# Nanobody variants against the ribonuclease P protein component

The surface this nanobody covers on the ribonuclease P protein component from Deinococcaceae spans several strands and the loops and helices beside them, mixing basic side chains with nonpolar patches. All structures and binding effects described here are computed, and none has been measured.

Target sequence: MTDRHQPSSPSRTRKRSAGLASLTGEREFRQVRKGKTVRTPYFTVRAVHYRPKHREPYRPMTIVGIVVSKKTLKSAVDRNRVRRRVREALRLLELPPCRAMVLPNPAVLSVDFAELQAQLKRAFDKAAP

Starting nanobody, 122 residues: AVQLQASGGGFVQPGGSLRLSCAASGFTRPILFMGWFRQAPGKEREFVSYINVDDGTTYYEDSVKGRFTISRDNSKNTVYLQMNSLRAEDTATYYCAAITDDDSYGYQYFYWGQGTQVTVSS

Structure prediction before any mutation:
């Protein structure tokens, strides 16, 4: 991903990793749905490059929404468990800057946590510019 | 109507083998992955194995690695689970599963079949 003519003014340390934040808002989800897609047996990742808003300093962030539909898991308890498990796995990873969504399936509830982390890292590295 | 028809369950002694089959029909969208979950009495349903139906890549839950082998037929609509070195803790209802997505949005749609009983007892 190229960041043409956008000077960087870091207000946070970049050497540790991009910050992790939640993707919110229907407009942001619509934009991310058009991004590069990586499919795995545990989840799908869609991602677009991170870009700061006009006149804001460049601050690399990994901005992620975890989307679990009733079609995937009918139980709200299970949907929340999946979201929590994915969020915990992501928190421990060094991820590239991007706006992304993760669309997990029921296997996430029982797959080994280290395997989940490895698959998430690989998928984000492939999906992010 | 979408159908996932699982078969091949039965009674077997510890150390024995069984082969499960699952045939998919009625899908209007491409299947990305097919696989198996299992549910023992009083326990939650858990992931066992998946196969990518296009390239044949396989995935296993740790406790079955080396004992179970998932495979597919040439049509990519039938998958098999060869279960070797069976143990009492493998006793469960085994459910075939399939994953499709909506190409427009990337949601993974998940389908269950009817289960087939596997009982490992001496």
């Amino acid at each position: 991903m190229t960041d043409r003519h956008q000077p960087s003014s870091p207000s946070r340390t970049r050497k540790r990793s991009a910050g992790l934040a939640s993707l919110t808002g229907e407009r942001e989800f619509r934009q991310v749905r058009k991004g590069k897609t990586v499919r795995t047996p545990y989840f799908t990742v869609r991602a677009v490059h991170y870009r700061p808003k006009h006149r804001e300093p460049y601050r690399p962030m990994t901005i992620v929404g975890i989307v679990v539909s009733k079609k995937t898991l009918k139980s709200a308890v299970d949907r929340n468990r999946v979201r929590r498990r994915v969020r915990e796995a992501l928190r421990l990873l060094e991820l590239p800057p991007c706006r992304a969504m993760v669309l997990p399936n029921p296997a996430v509830l029982s797959v080994d946590f280290a395997e989940l982390q490895a698959q998430l890292k690989r998928a984000f590295d492939k999906a992010a510019p | 109507a979408v159908q996932l028809q699982a078969s091949g369950g039965g009674f077997v002694q510890p150390g024995g083998s069984l082969r499960l089959s699952c045939a998919a029909s009625g899908f209007t969208r491409p299947i990305l992955f097919m696989g198996w979950f299992r549910q023992a009495p009083g326990k939650e349903r858990e992931f066992v194995s998946y196969i990518n139906v296009d390239d044949g890549t396989t995935y296993y839950e740790d406790s079955v690695k080396g004992r179970f082998t998932i495979s597919r037929d040439n049509s990519k609509n039938t998958v098999y689970l060869q279960m070797n070195s069976l143990r009492a803790e493998d006793t469960a209802t085994y459910y075939c599963a399939a994953i499709t997505d909506d190409d427009s949005y990337g949601y993974q749609y998940f389908y269950w079949g009817q289960g087939t009983q596997v009982t490992v007892s001496s």

Numbering runs sequentially along each chain and follows no antibody scheme. At the start, the binder's CDR1 and CDR2 meet the target around Pro41, its framework lies against target Pro106 and Ala107, and CDR3 reaches across the strands carrying target Arg39, Thr44 and Leu103. Each step mutates the incumbent, the best design so far, and a mutation is carried forward only if its variant takes over that role.

Step 1. The mutant with tyrosine in place of Gln108 should bind the target less avidly than the incumbent. This CDR3 glutamine hydrogen-bonds to target Thr44, Asn105 and the backbone of Thr40, and rests against Phe43. The variant cannot be placed reliably on the target; a rigid ring is probably a poor substitute for an amide that both donates and accepts hydrogen bonds.

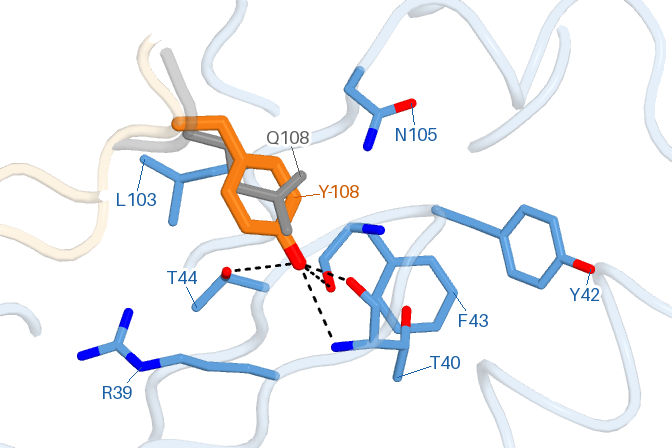
Tyrosine in place of Gln108 near target Thr40, Thr44 and Asn105, with the old side chain gray, the new one orange and target residues blue. Only one of the repeated predictions is pictured each time, with dashes for its possible hydrogen bonds; a bond that most other predictions lack is treated as absent in the text.

Step 2. With tyrosine in place of Gly106, predicted binding comes out weaker than for the incumbent. The CDR3 glycine only grazes target Thr44, Arg46 and Leu103. No dependable binding arrangement emerges for the variant, suggesting that such light contact does not mean there is room for a ring.

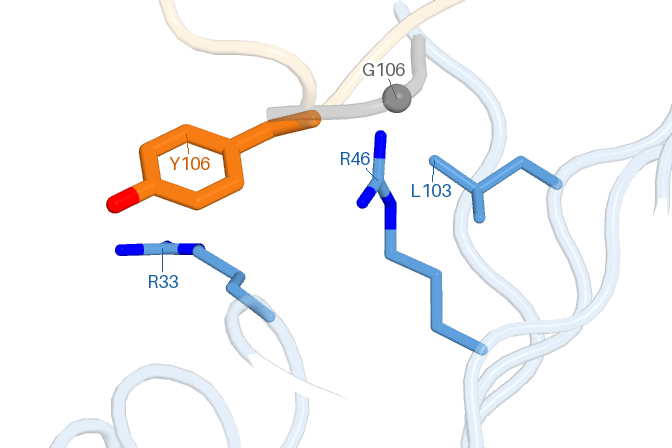
Tyrosine in place of Gly106, with target Arg33, Arg46 and Leu103.

Step 3. Lysine in place of Tyr50 weakens modelled binding. The CDR2 tyrosine lies against target Pro41, a favorable pairing of an aromatic face with a proline ring. The lysine variant's position is uncertain, but a flexible, charged chain would presumably cover that loop residue less well.

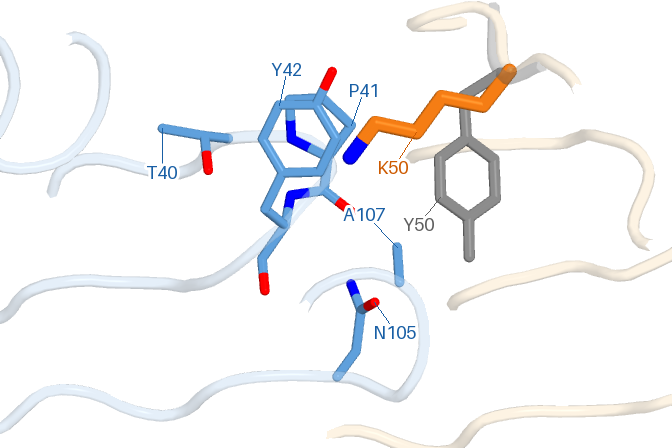
Lysine in place of Tyr50, overlaid on the incumbent's pose beside target Thr40, Pro41 and Tyr42.

Step 4. Introducing alanine in place of Tyr59 lowers the binder's predicted affinity for the target. Also in CDR2, this tyrosine covers target Pro41 and Tyr42. The variant gives no trustworthy complex, and the likely cost is nonpolar contact that a methyl group is too short to supply.

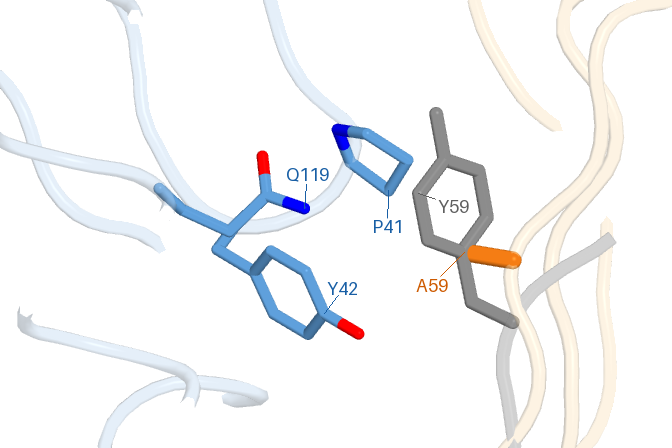
Alanine in place of Tyr59, with target Pro41, Tyr42 and Gln119.

Step 5. The mutant with tryptophan in place of Gly106 is expected to bind less avidly than the incumbent. Where glycine skims the target's strands, tryptophan leaves the binder without a well-defined placement. As with tyrosine, bulk or lost backbone freedom may be responsible, and the starting design remains the incumbent.

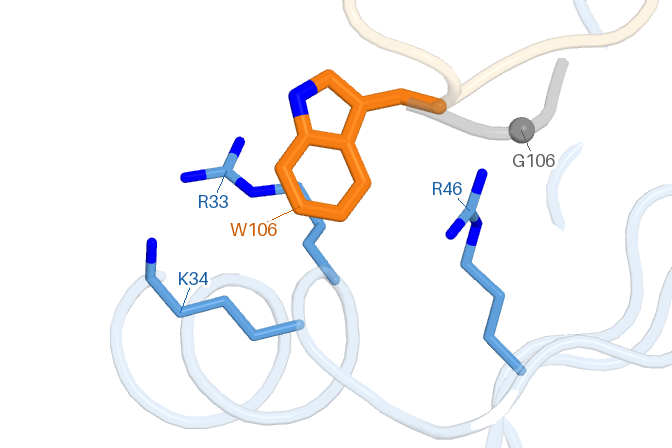
Tryptophan in place of Gly106, with target Arg33, Lys34 and Arg46.

Step 6. With isoleucine in place of Phe110, computed binding comes out far stronger, and this variant becomes the incumbent. The CDR3 phenylalanine touches target Pro106, whereas isoleucine fits against both Asn105 and Pro106. The smaller, branched side chain seems to suit this junction of loop and helix, even though binder Phe37 loses its own contact with Pro106.

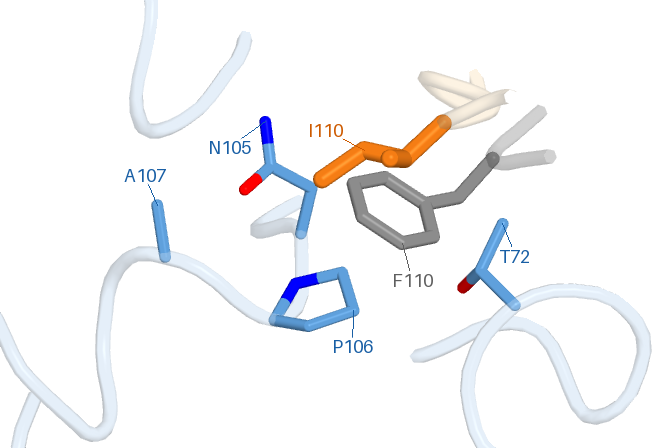
Isoleucine in place of Phe110, with target Asn105, Pro106 and Ala107.

Step 7. Tyrosine in place of Gly106, now alongside Ile110, greatly weakens predicted binding. In this incumbent the glycine backbone hydrogen-bonds to target Thr44. The variant has no reliable docked position, consistent with a ring preventing the loop's close approach to the strand.

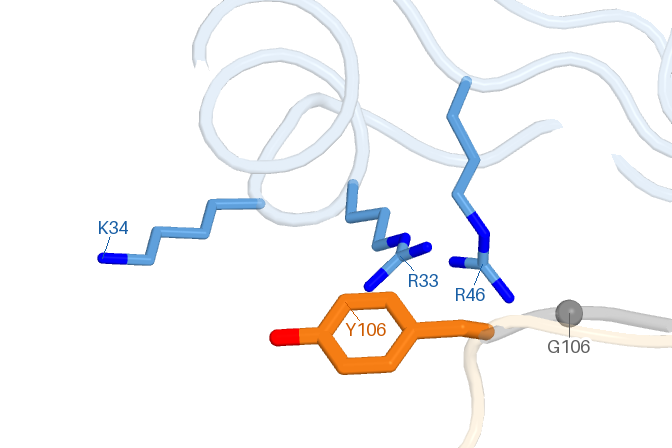
Tyrosine in place of Gly106, with target Arg33, Lys34 and Arg46.

Step 8. Introducing aspartate in place of Leu32 sharply lowers the binder's expected affinity. The CDR1 leucine leans on target Arg39. Aspartate could in principle pair with that arginine, but the modelled complex is too uncertain to support a salt bridge. Leucine's nonpolar shape may matter more here than a complementary charge.

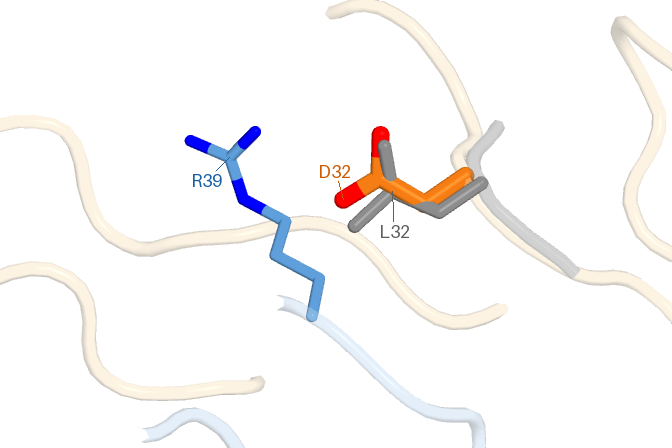
Aspartate in place of Leu32, with target Arg39.

Step 9. The mutant with leucine in place of Tyr107 should bind less avidly than the incumbent. The CDR3 tyrosine contacts target Val67, Ser69 and Leu103, and leucine keeps only the latter two. Binder Tyr59 also parts from target Tyr42, and binder Tyr105 loses its backbone hydrogen bond to target Arg46, so the cost may lie in shifts elsewhere in the interface.

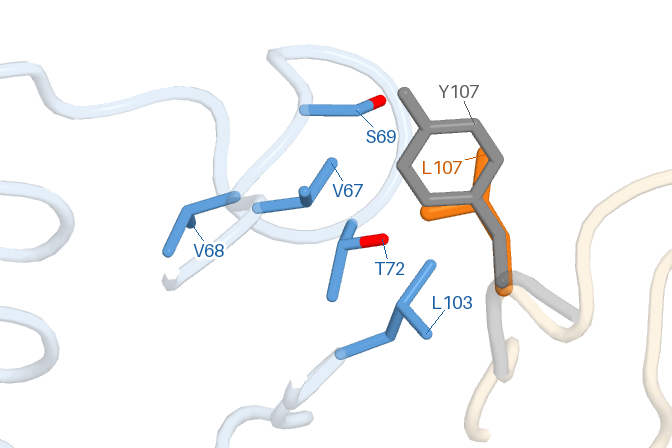
Leucine in place of Tyr107, with target Val67, Ser69 and Leu103.

Step 10. Proline in place of Asp101 improves predicted binding and is carried forward with Ile110. The CDR3 aspartate forms a salt bridge with target Arg39, which proline scarcely reaches. Binder Asp62 gains a backbone hydrogen bond to target Asp112, while binder Leu32, Tyr105 and Gln108 lose contacts with target Arg39, Arg46 and Phe43, respectively. These changes do not explain the gain; proline may favor a useful loop shape.

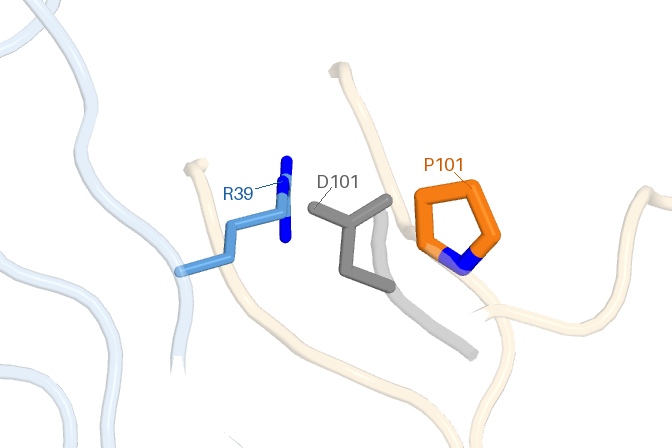
Proline in place of Asp101, with target Arg39.

Step 11. Introducing tyrosine in place of Gln108 into the new incumbent greatly lowers its computed affinity. Glutamine still hydrogen-bonds to the backbone of target Thr40, and the tyrosine variant again lacks a credible placement. Losses in both backgrounds suggest that this site needs the slimmer amide.

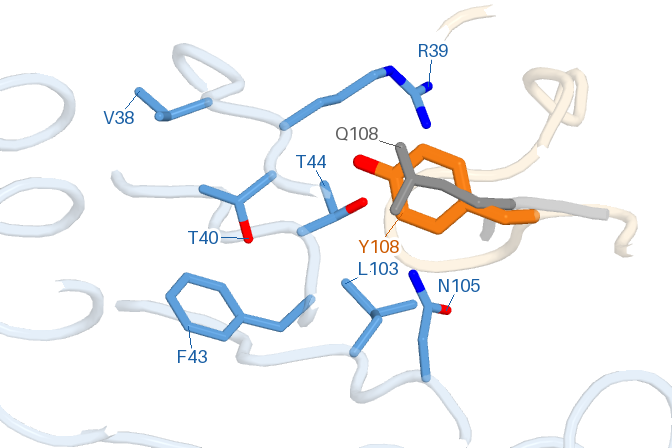
Tyrosine in place of Gln108, overlaid on the incumbent's pose near target Arg39, Thr40 and Thr44.

Step 12. With leucine in place of Ile110, modelled binding comes out weaker than for the incumbent. Leucine keeps target Pro106 but misses Asn105, as phenylalanine does, which points to isoleucine's branching near the backbone as the useful feature. Binder Phe47 also loses target Ala107, and new backbone hydrogen bonds from binder Ser104 and Tyr105 to target Arg46 apparently do not compensate.

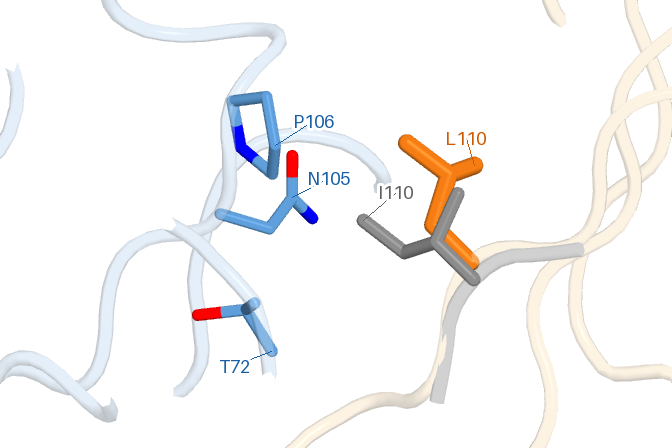
Leucine in place of Ile110, with target Thr72, Asn105 and Pro106.

Step 13. The mutant with tryptophan in place of Pro101 should bind far less avidly than the incumbent. Proline has only a glancing contact with target Arg39 to lose, and the variant's contacts cannot be assigned with confidence. Tryptophan may both remove a backbone restraint and crowd the loop.

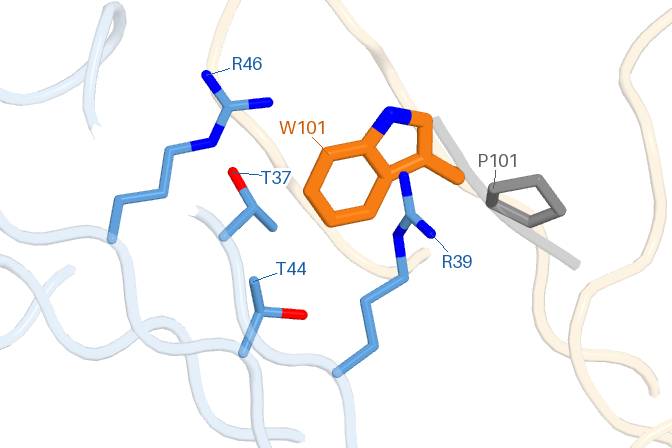
Tryptophan in place of Pro101, with target Thr37, Arg39, Thr44 and Arg46.

Step 14. With aspartate in place of Tyr105, predicted binding comes out far weaker. The CDR3 tyrosine rests on target Arg33, whereas aspartate only brushes Arg33, Arg46 and Leu103, forming no salt bridge. Binder Phe33 also loses target Arg39, and binder Asp62 its hydrogen bond to target Asp112. A broad ring seems more useful here than a short acid.

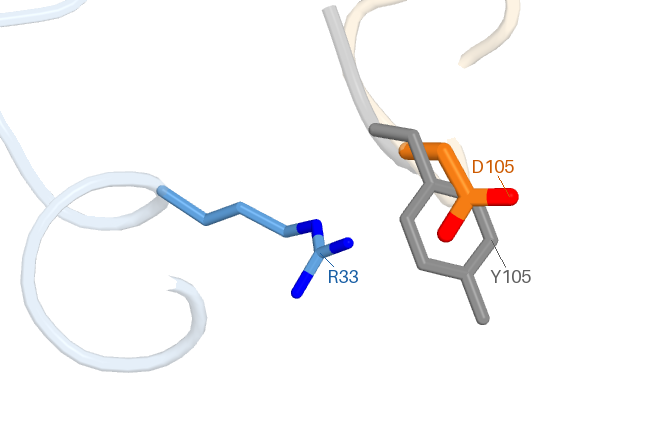
Aspartate in place of Tyr105, with target Arg33.

Step 15. Glycine in place of Tyr107 improves computed binding and joins Pro101 and Ile110 in the incumbent. It gives up the ring's contacts with target Val67, Ser69 and Leu103 but keeps a backbone hydrogen bond to Arg39. Binder Gly106 switches its backbone bond from target Thr44 to Arg46, and binder Tyr105 leaves target Arg33. Since shrinking to leucine does not help, the gain may come from glycine's particular freedom to let the loop resettle.

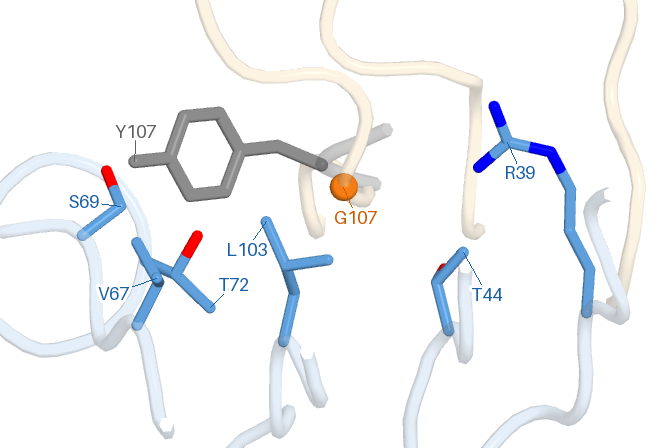
Glycine in place of Tyr107, with target Arg39, Val67, Ser69 and Leu103.

Step 16. Introducing alanine in place of Ser104 steeply lowers the binder's predicted affinity. The CDR3 serine hydrogen-bonds to Lys71 in a target loop, while alanine makes only marginal contact with target Arg33. The mutation removes just a hydroxyl, making that bond the likeliest explanation.

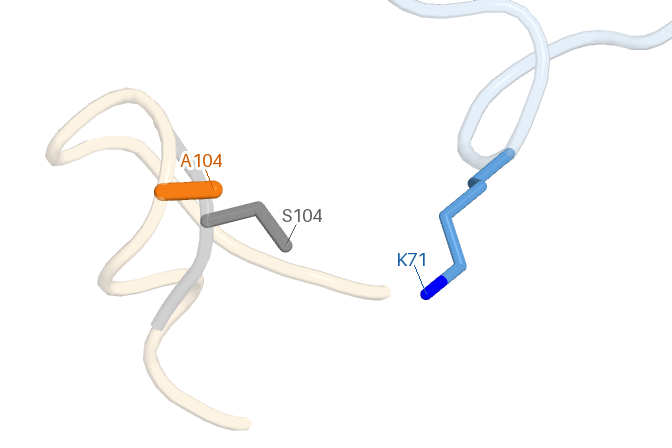
Alanine in place of Ser104, with target Lys71.

Step 17. The mutant with arginine in place of Gly107 is expected to bind far less avidly than the incumbent. Arginine reaches target Leu103, and gains elsewhere include a salt bridge from binder Asp102 to target Lys71. However, the backbone bonds from binder positions 107 and 106 to target Arg39 and Arg46 disappear. The long, positive side chain probably unsettles the loop on an already basic surface.

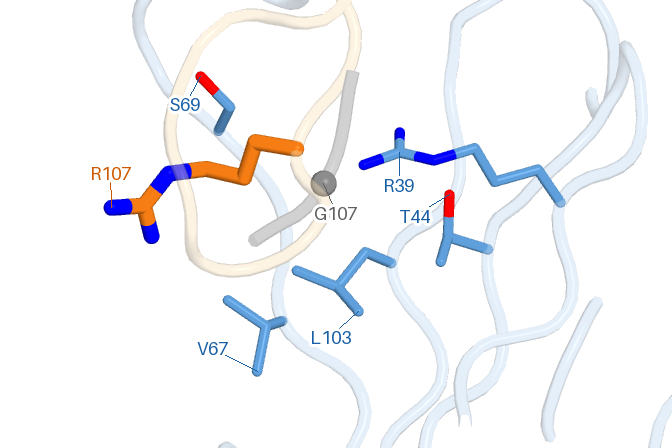
Arginine in place of Gly107, with target Arg39, Thr44 and Leu103.

Step 18. With phenylalanine in place of Leu32, modelled binding comes out far weaker than for the incumbent. Leucine now hardly meets target Arg39, and phenylalanine presses against it. Yet binder Gln108 loses its packing against that arginine, and binder Phe47 and Asp62 lose theirs against target Ala107 and Asp112. The ring may gain its local contact by displacing the wider interface.

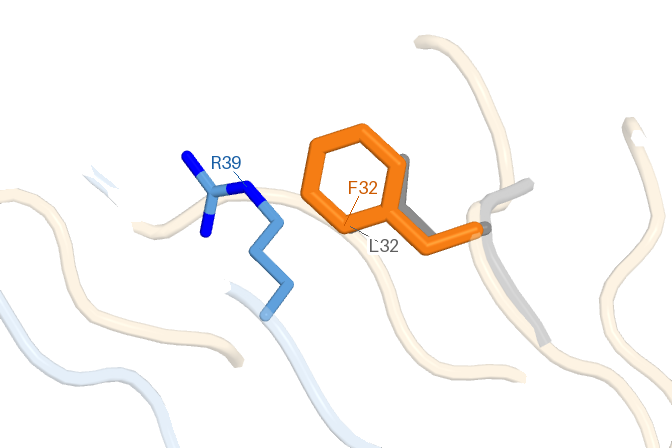
Phenylalanine in place of Leu32, with target Arg39.

The best design overall is the variant from step 15, with proline in place of Asp101, glycine in place of Tyr107 and isoleucine in place of Phe110. It is predicted to bind far better than the start, and its interface is modelled with confidence.

Final sequence: AVQLQASGGGFVQPGGSLRLSCAASGFTRPILFMGWFRQAPGKEREFVSYINVDDGTTYYEDSVKGRFTISRDNSKNTVYLQMNSLRAEDTATYYCAAITPDDSYGGQYIYWGQGTQVTVSS

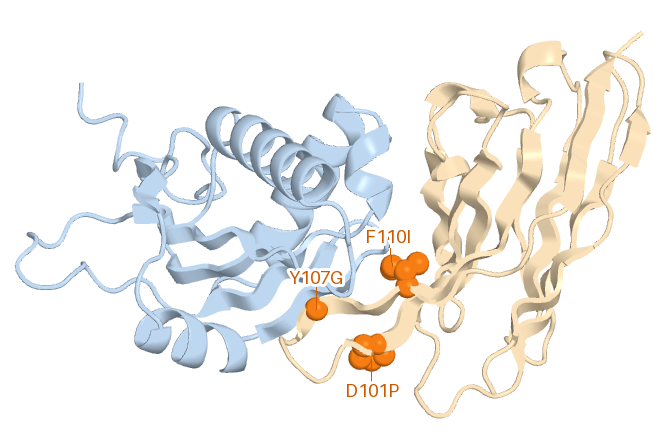
The whole final complex, with the target pale blue, the binder pale orange and the side chains that differ from the start as orange spheres.

The predictions favor a binder that covers the target's nonpolar patches and brings its CDR3 backbone close to the strands. Binder Tyr50 and Tyr59 supply aromatic cover for the target loop at Pro41 and Tyr42, and Ile110 fits target Asn105 and Pro106 better than leucine or phenylalanine does. Binder Phe33, Phe37 and Phe47 add packing, and Glu44 pairs with target Arg81, though no mutation tests these.

Within CDR3, the favored residues are proline at 101, serine at 104 for its bond to target Lys71, tyrosine at 105, which ends up against target Leu103, and glutamine at 108 for its bonds to target Thr40 and Thr44. Glycines at 106 and 107 offer their backbones to target Arg46 and Arg39. In CDR1, leucine at 32 is preferred to both alternatives tried.

The predictions argue against aromatic rings at binder positions 32, 101, 106 and 108, positive charges at 50 and 107, and aspartate at 32 or 105, despite the target arginines nearby. On this surface they generally favor close fit and well-placed hydrogen bonds over added bulk or charge.